The target is a winged helix-turn-helix transcriptional regulator from the Terrabacteria group.

Target sequence: MDPDRASDGWSVLADATRRAIVARLAEGPQAVGQLAAELPVSRSAVSQHLKILKDAGLVSEHAVGTRRIYRLNPTAVAALRDQLDTFWQRAMALYAS

Starting binder sequence: SSEFSFLGKKFKPEHEFSGGDKISLKSMRFKKGTLEIEVEVSKDSDVEKVSNFIKTAMKPILGMEDLEVVVKIEKFKEKEEKQ

Here is the predicted structure of the unmutated complex.
Amino acid sequence: MDPDRASDGWSVLADATRRAIVARLAEGPQAVGQLAAELPVSRSAVSQHLKILKDAGLVSEHAVGTRRIYRLNPTAVAALRDQLDTFWQRAMALYAS
Amino acid sequence: SSEFSFLGKKFKPEHEFSGGDKISLKSMRFKKGTLEIEVEVSKDSDVEKVSNFIKTAMKPILGMEDLEVVVKIEKFKEKEEKQ
Repeated sequence: MDPDRASDGWSVLADATRRAIVARLAEGPQAVGQLAAELPVSRSAVSQHLKILKDAGLVSEHAVGTRRIYRLNPTAVAALRDQLDTFWQRAMALYAS
Repeated sequence: SSEFSFLGKKFKPEHEFSGGDKISLKSMRFKKGTLEIEVEVSKDSDVEKVSNFIKTAMKPILGMEDLEVVVKIEKFKEKEEKQ
């Protein structure tokens, strides 16, 4: 993954609502209405967060009939995993000291 | 699959430390604005010390000081003790 794009990925996830959306999408694809029903934010706020996540490459959308379904981008998932692996190993190195 | 996990294919889950502590990461899940971290520790490990360290270390490293971290700790089972 491009280092500039990986840095933007965690910057986008600094927002607690966007983290919650990502967590829900990790359990499976979701429509805006499904996400809004389970989060303490409006449907329009969910849509705005999804646009930010999509522009950052973390989610993609797919049309099913008249509904738009969002899912995590597999490449973005791999990039987050690599970053957390790095963070975990840094934490373990500090524990040893 | 519908499951999300932060553990990658090349991730090294176990770390051994001087003093005999062992810490093994079992899962790391991002759930409802909370980072859930599940670890196994050696049977003589100080559970409270390990838990507090992980919670304290992960927030600054991630740069997300408002992030809630939940740590679940289990002791290693004795079935195949090798050390």

All structures and binding effects described here are computed, and none has been measured.

What does S18K do in a binder loop where the serine makes no lasting contact with the target? The mutation is predicted to be neutral. The lysine finds no partner either, which probably explains the result, and the starting design remains the template on which the next round builds.

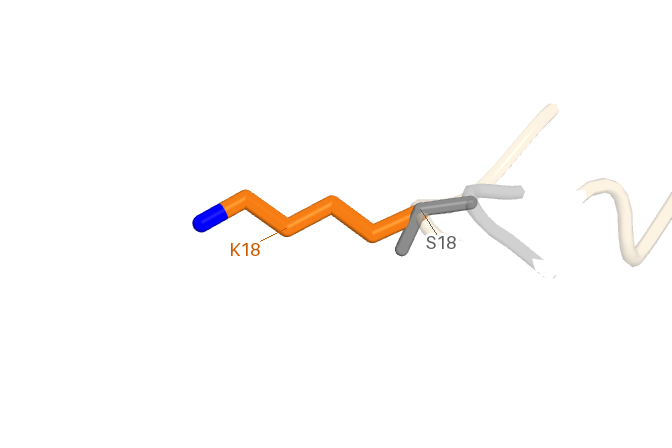
Binder mutation S18K, with no target residue near enough to draw; close-ups show old side chains in gray, new ones in orange and target residues in blue. The close-ups each come from a single predicted structure, whose polar contacts are dashed; the text counts only contacts that most of the models share.

How does the binder take L7R, K32S and I54Y together? Loop residue L7 grazes target R81, loop residue K32 has no steady partner, and helix residue I54 rests against target W88. Predicted affinity is much lower, and no reliable binding arrangement emerges. Tyrosine may crowd W88, or arginine may repel R81, but the effects cannot be separated.

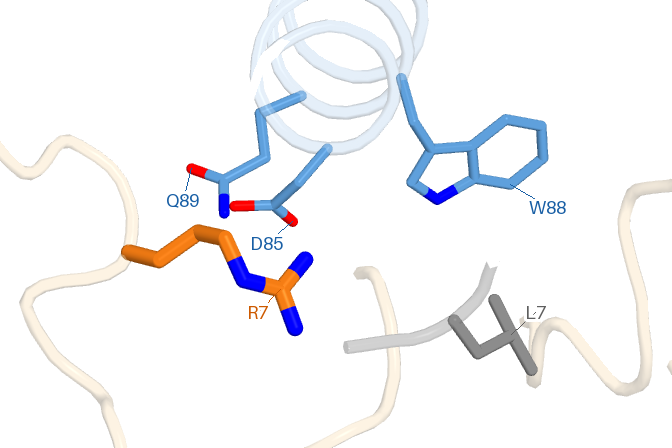
L7R overlaid on the template's pose, with target D85, W88 and Q89.

What happens when I61G removes a helix side chain that lies against target F87, R90 and A91? This is predicted to be harmless, though it is not kept. Glycine only brushes F87, but binder A57 now meets target A91, and binder M58 meets target F87 and W88. These neighbors may make up for the loss.

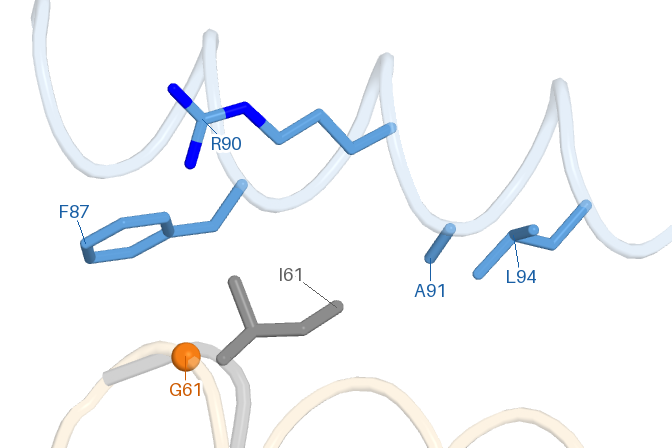
I61G beside target F87, R90, A91 and L94.

What comes of combining F4Y, I61Y and M64I? Binder F4, in the first strand, touches target A26, L72 and V77; I61 touches target F87, R90 and A91; and loop residue M64 touches target W10, L13 and R19. The set is predicted to be tolerated, and the template stays. Binder Y4 loses steady contact, Y61 retains target F87 and R90, and I64 sits against target W10, S11 and A14. Gains and losses may cancel.

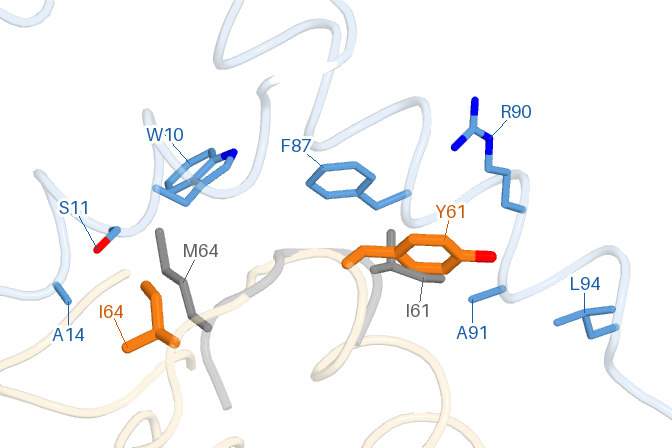
I61Y and M64I with target W10, S11, A14, F87, R90, A91 and L94.

Does F30I matter in the binder's third strand, where the ring leans on target R19? Predicted affinity is about the same, so F30 stays. Isoleucine also reaches R19, suggesting that this contact needs no aromatic ring.

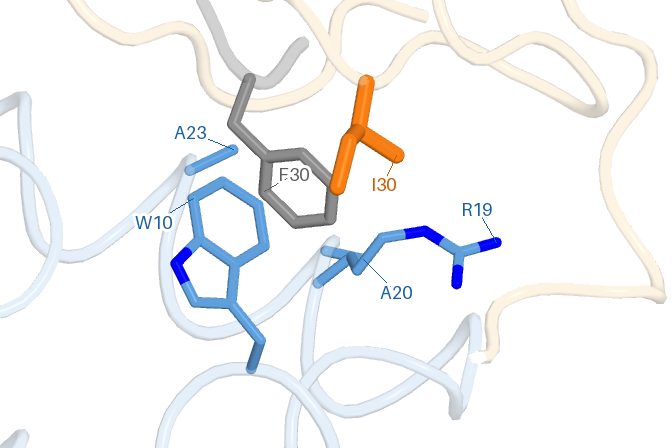
F30I near target W10, R19, A20 and A23.

What follows from F17L, I61M and L62N? Binder F17, in the second strand, covers target M92, Y95 and A96. On the helix, I61 meets target F87, R90 and A91, and L62 meets target W10 and F87. The combination is predicted to be harmful, and the binder cannot be placed with confidence. A polar asparagine facing two aromatic rings is a plausible cause, though it is not tested alone.

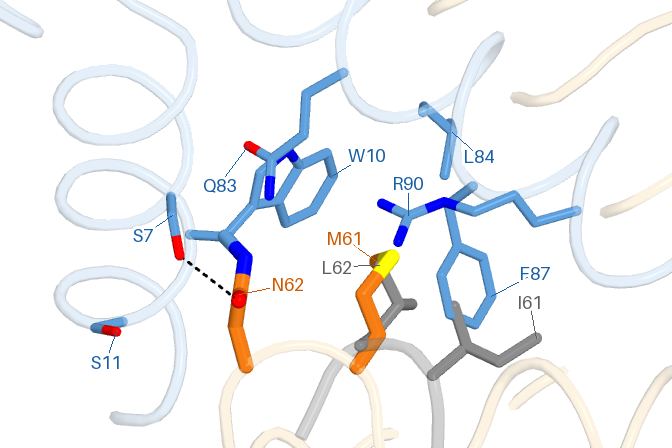
I61M and L62N with target S7, W10, S11, Q83, L84, F87 and R90.

What about K32V, at a loop lysine with no lasting target contact? This variant is expected to be a stronger binder and becomes the template. Valine settles against target A20, while binder F6 gains contact with target L80. A compact nonpolar group probably suits the alanine, and removing a positive charge near target R19 and R24 may also help.

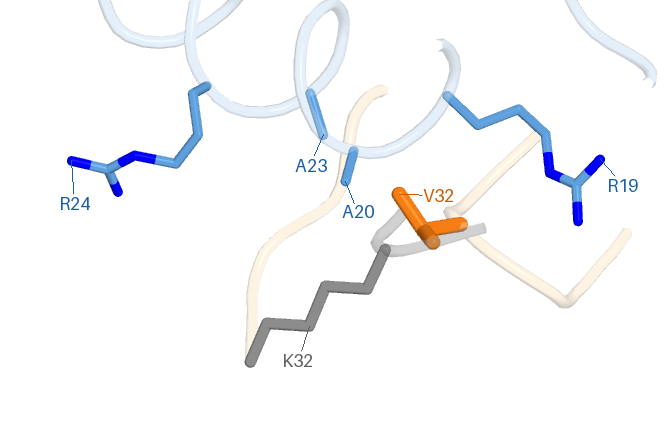
K32V facing target R19, A20, A23 and R24.

How does F17L fare alone, replacing the ring that spans target M92, Y95 and A96? It is predicted to be neutral and is not adopted here. Leucine reaches only Y95, and binder D21 loses its hydrogen bond to that tyrosine, while binder I23 gains target W88. A smaller hydrophobic residue seems sufficient at position 17.

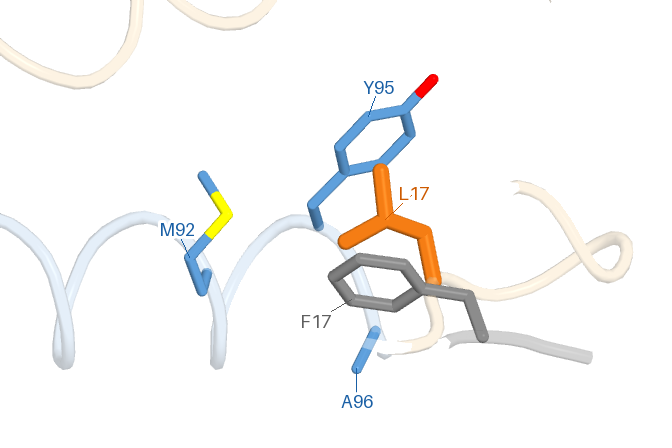
F17L beside target M92, Y95 and A96.

What if F17L comes with F4L and I23Q? In this template, binder F4 lies against target V22 and A23, F17 against target M92, Y95 and A96, and third-strand I23 against target M92 and Y95. The trio is predicted to be very damaging and yields no dependable model of the complex. Since F17L alone is tolerated, suspicion falls on the other two or on their combination with it. Glutamine may be too polar for the surface around M92.

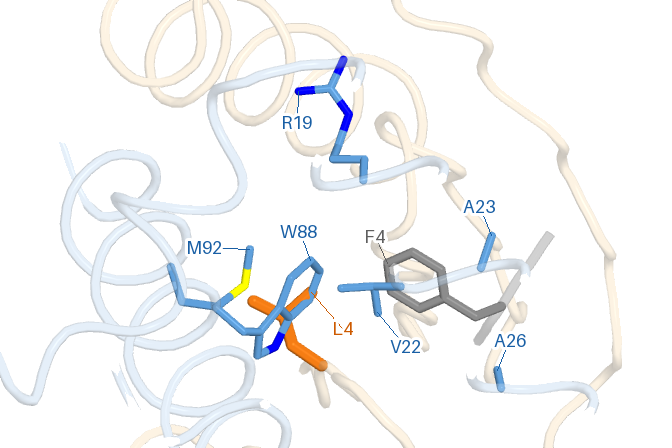
F4L overlaid on the template's pose, with target R19, V22, A23, A26, W88 and M92.

Does F4I alter the binder's hold on target V22 and A23? The mutation is predicted to be harmless, and F4 stays. Isoleucine preserves both contacts, so an aliphatic side chain apparently serves this small nonpolar patch as well as a ring.

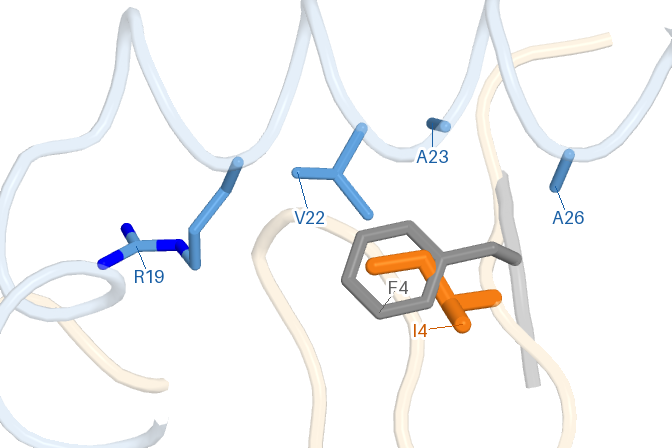
F4I near target R19, V22, A23 and A26.

What do H15Q, S18K and M64I do together? Second-strand H15 hydrogen-bonds to target Q89 and touches target M92, S18 has no stable partner, and M64 contacts target W10, L13 and A14. Predicted affinity is higher, and all three mutations enter the template. Binder Q15 only skims its partners, K18 remains free, and I64 keeps target W10 and A14. Elsewhere, binder S2 forms a hydrogen bond to target R24, and the backbone of binder V32 forms one to target R19. The benefit may come from such adjustments, since the mutated residues' own contacts do not explain it.

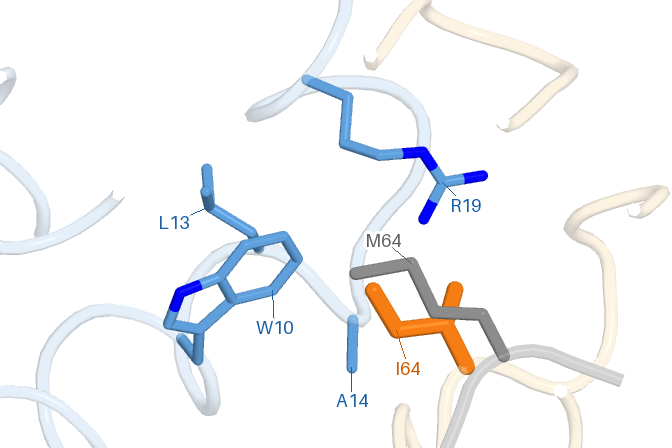
M64I with target W10, L13, A14 and R19.

How does this template respond to S2L, F17L and V32P? First-strand S2 touches target A23 and hydrogen-bonds to target R24, and F17 contacts target M92 and Y95. Binder V32 lies against target R19 and A20, with its backbone bonded to R19. The set is predicted to be highly beneficial and is carried forward. Binder L2 reaches target A26 and L72, while binder F4 shifts to target V77, R81 and L84. Binder L17 keeps both partners, and P32 retains the backbone bond while touching target A20 and A23. Leucine may seat the first strand on a broader hydrophobic surface, and proline may stiffen the loop, but neither is isolated.

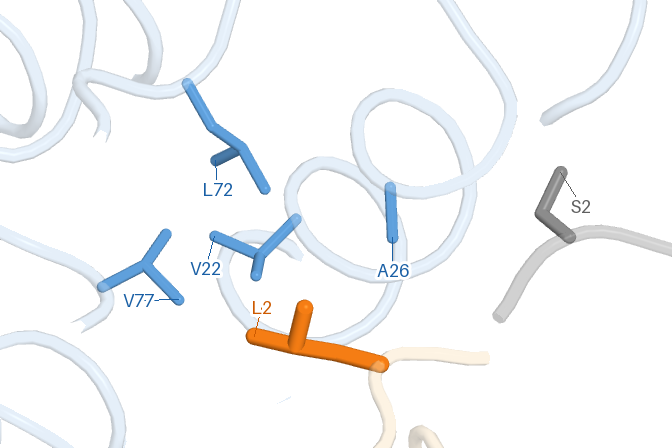
S2L with target V22, A26, L72 and V77.

What is the effect of S24Q, P32V and G33D? Binder S24, in the third strand, and G33, in a loop, lack steady contacts, while P32 touches target A20 and A23 and bonds through its backbone to target R19. These mutations are predicted to be tolerated but are not kept. Binder Q24 and D33 stay unengaged, and V32 holds the bond and the A20 contact. Proline thus seems dispensable, which hints that S2L matters more to the preceding gain.

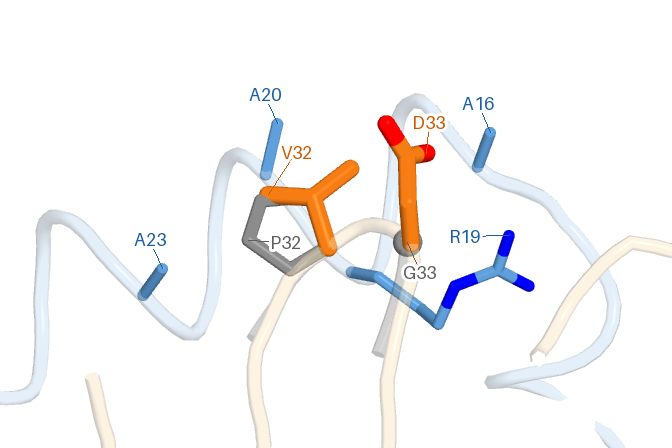
P32V and G33D near target A16, R19, A20 and A23.

And if P32V is paired with K26Q and K49E? Binder P32 engages target R19, A20 and A23, third-strand K26 has no regular partner, and helix residue K49 lightly touches target Y95, A96 and S97. This variant is expected to be a much weaker binder. Binder V32 touches R19 without the backbone bond, E49 just brushes target Y95, and L2 loses target A26 and L72. Valine is tolerated in the previous round, so the charge changes may be responsible, although local contacts do not show how.

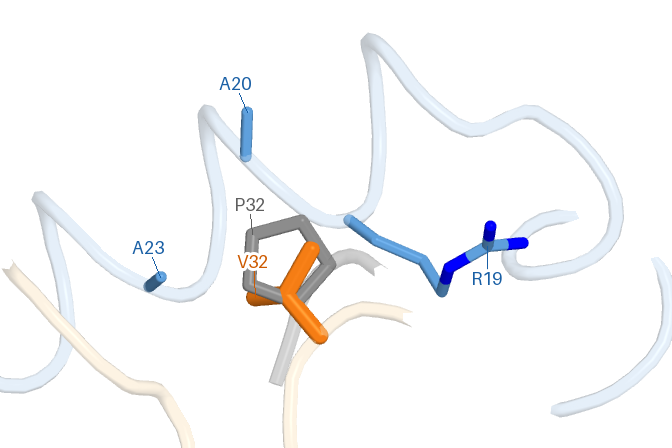
P32V beside target R19, A20 and A23.

Where do L2M, K18F and V50S lead? Binder L2 rests on target A26 and L72, K18 grazes target Y95, A96 and S97, and helix residue V50 grazes Y95. Together they are predicted to be deleterious. Binder F18 gains firmer contact with Y95, but S50 has none, and M2 only skims target A23, R24 and E27. Losing the leucine's hydrophobic seat could account for this, as could a polar serine unsettling the helix.

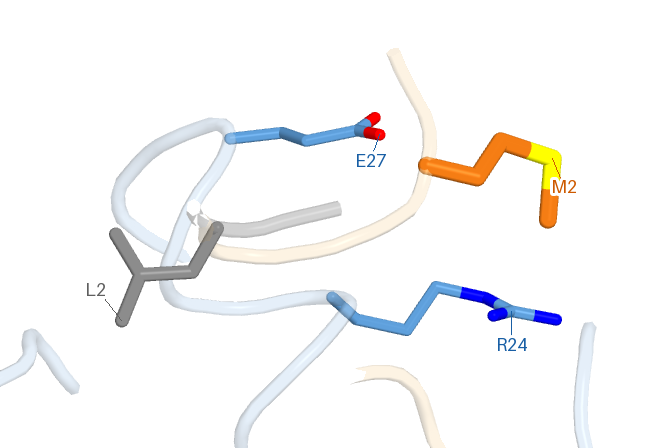
L2M with target R24 and E27.

What does V50L do alone, where valine makes only slight contact with target Y95? Predicted affinity is far lower. Leucine does press against Y95, yet binder L2 loses target A26 and L72, and binder F4 loses target V77. The extra bulk may shift the binder enough to loosen the other end of the interface.

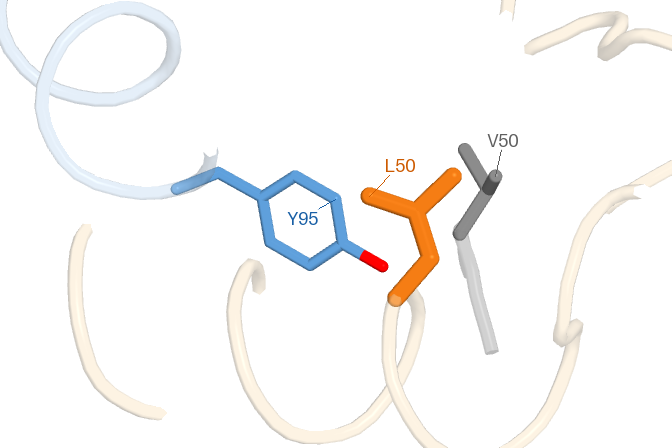
V50L beside target Y95.

The best design overall is the template made with S2L, F17L and V32P. It differs from the start by S2L, H15Q, F17L, S18K, K32P and M64I, and its predicted affinity is much higher, with a confidently modelled interface.

Final binder sequence: SLEFSFLGKKFKPEQELKGGDKISLKSMRFKPGTLEIEVEVSKDSDVEKVSNFIKTAMKPILGIEDLEVVVKIEKFKEKEEKQ

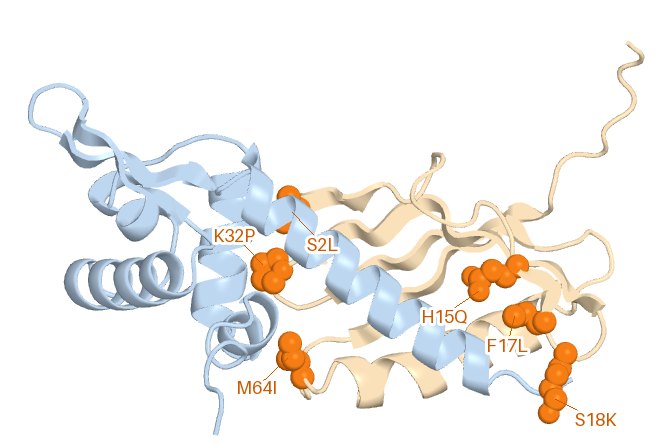
The final complex, with the target pale blue, the binder pale orange and side chains that differ from the start as orange spheres.

The predictions favor broad hydrophobic coverage of this target's helices. Binder I23, L25, M28, I37, V39, I54 and M58 surround target W88, while L17 and F53 cover target M92 and Y95, and L62 and I64 meet target W10. In the first strand, the favored arrangement puts L2 against target A26 and L72, and F4 against target V77, L80, R81 and L84. Position 32 is best small and nonpolar, either valine or proline, near target A20 with its backbone bonded to target R19. Polar contacts complete the model, including binder D66 with target R19, D21 with target Y95, and Q15 with target W88 and Q89.

Binder positions 17, 30 and 61 appear to accept smaller side chains, whereas the predictions argue against enlarging V50 to leucine. They also suggest caution with polar residues at 23, 50 and 62, tyrosine at 54, methionine at 2 and replacing the lysines at 26 and 49, although these changes are seen only in combinations.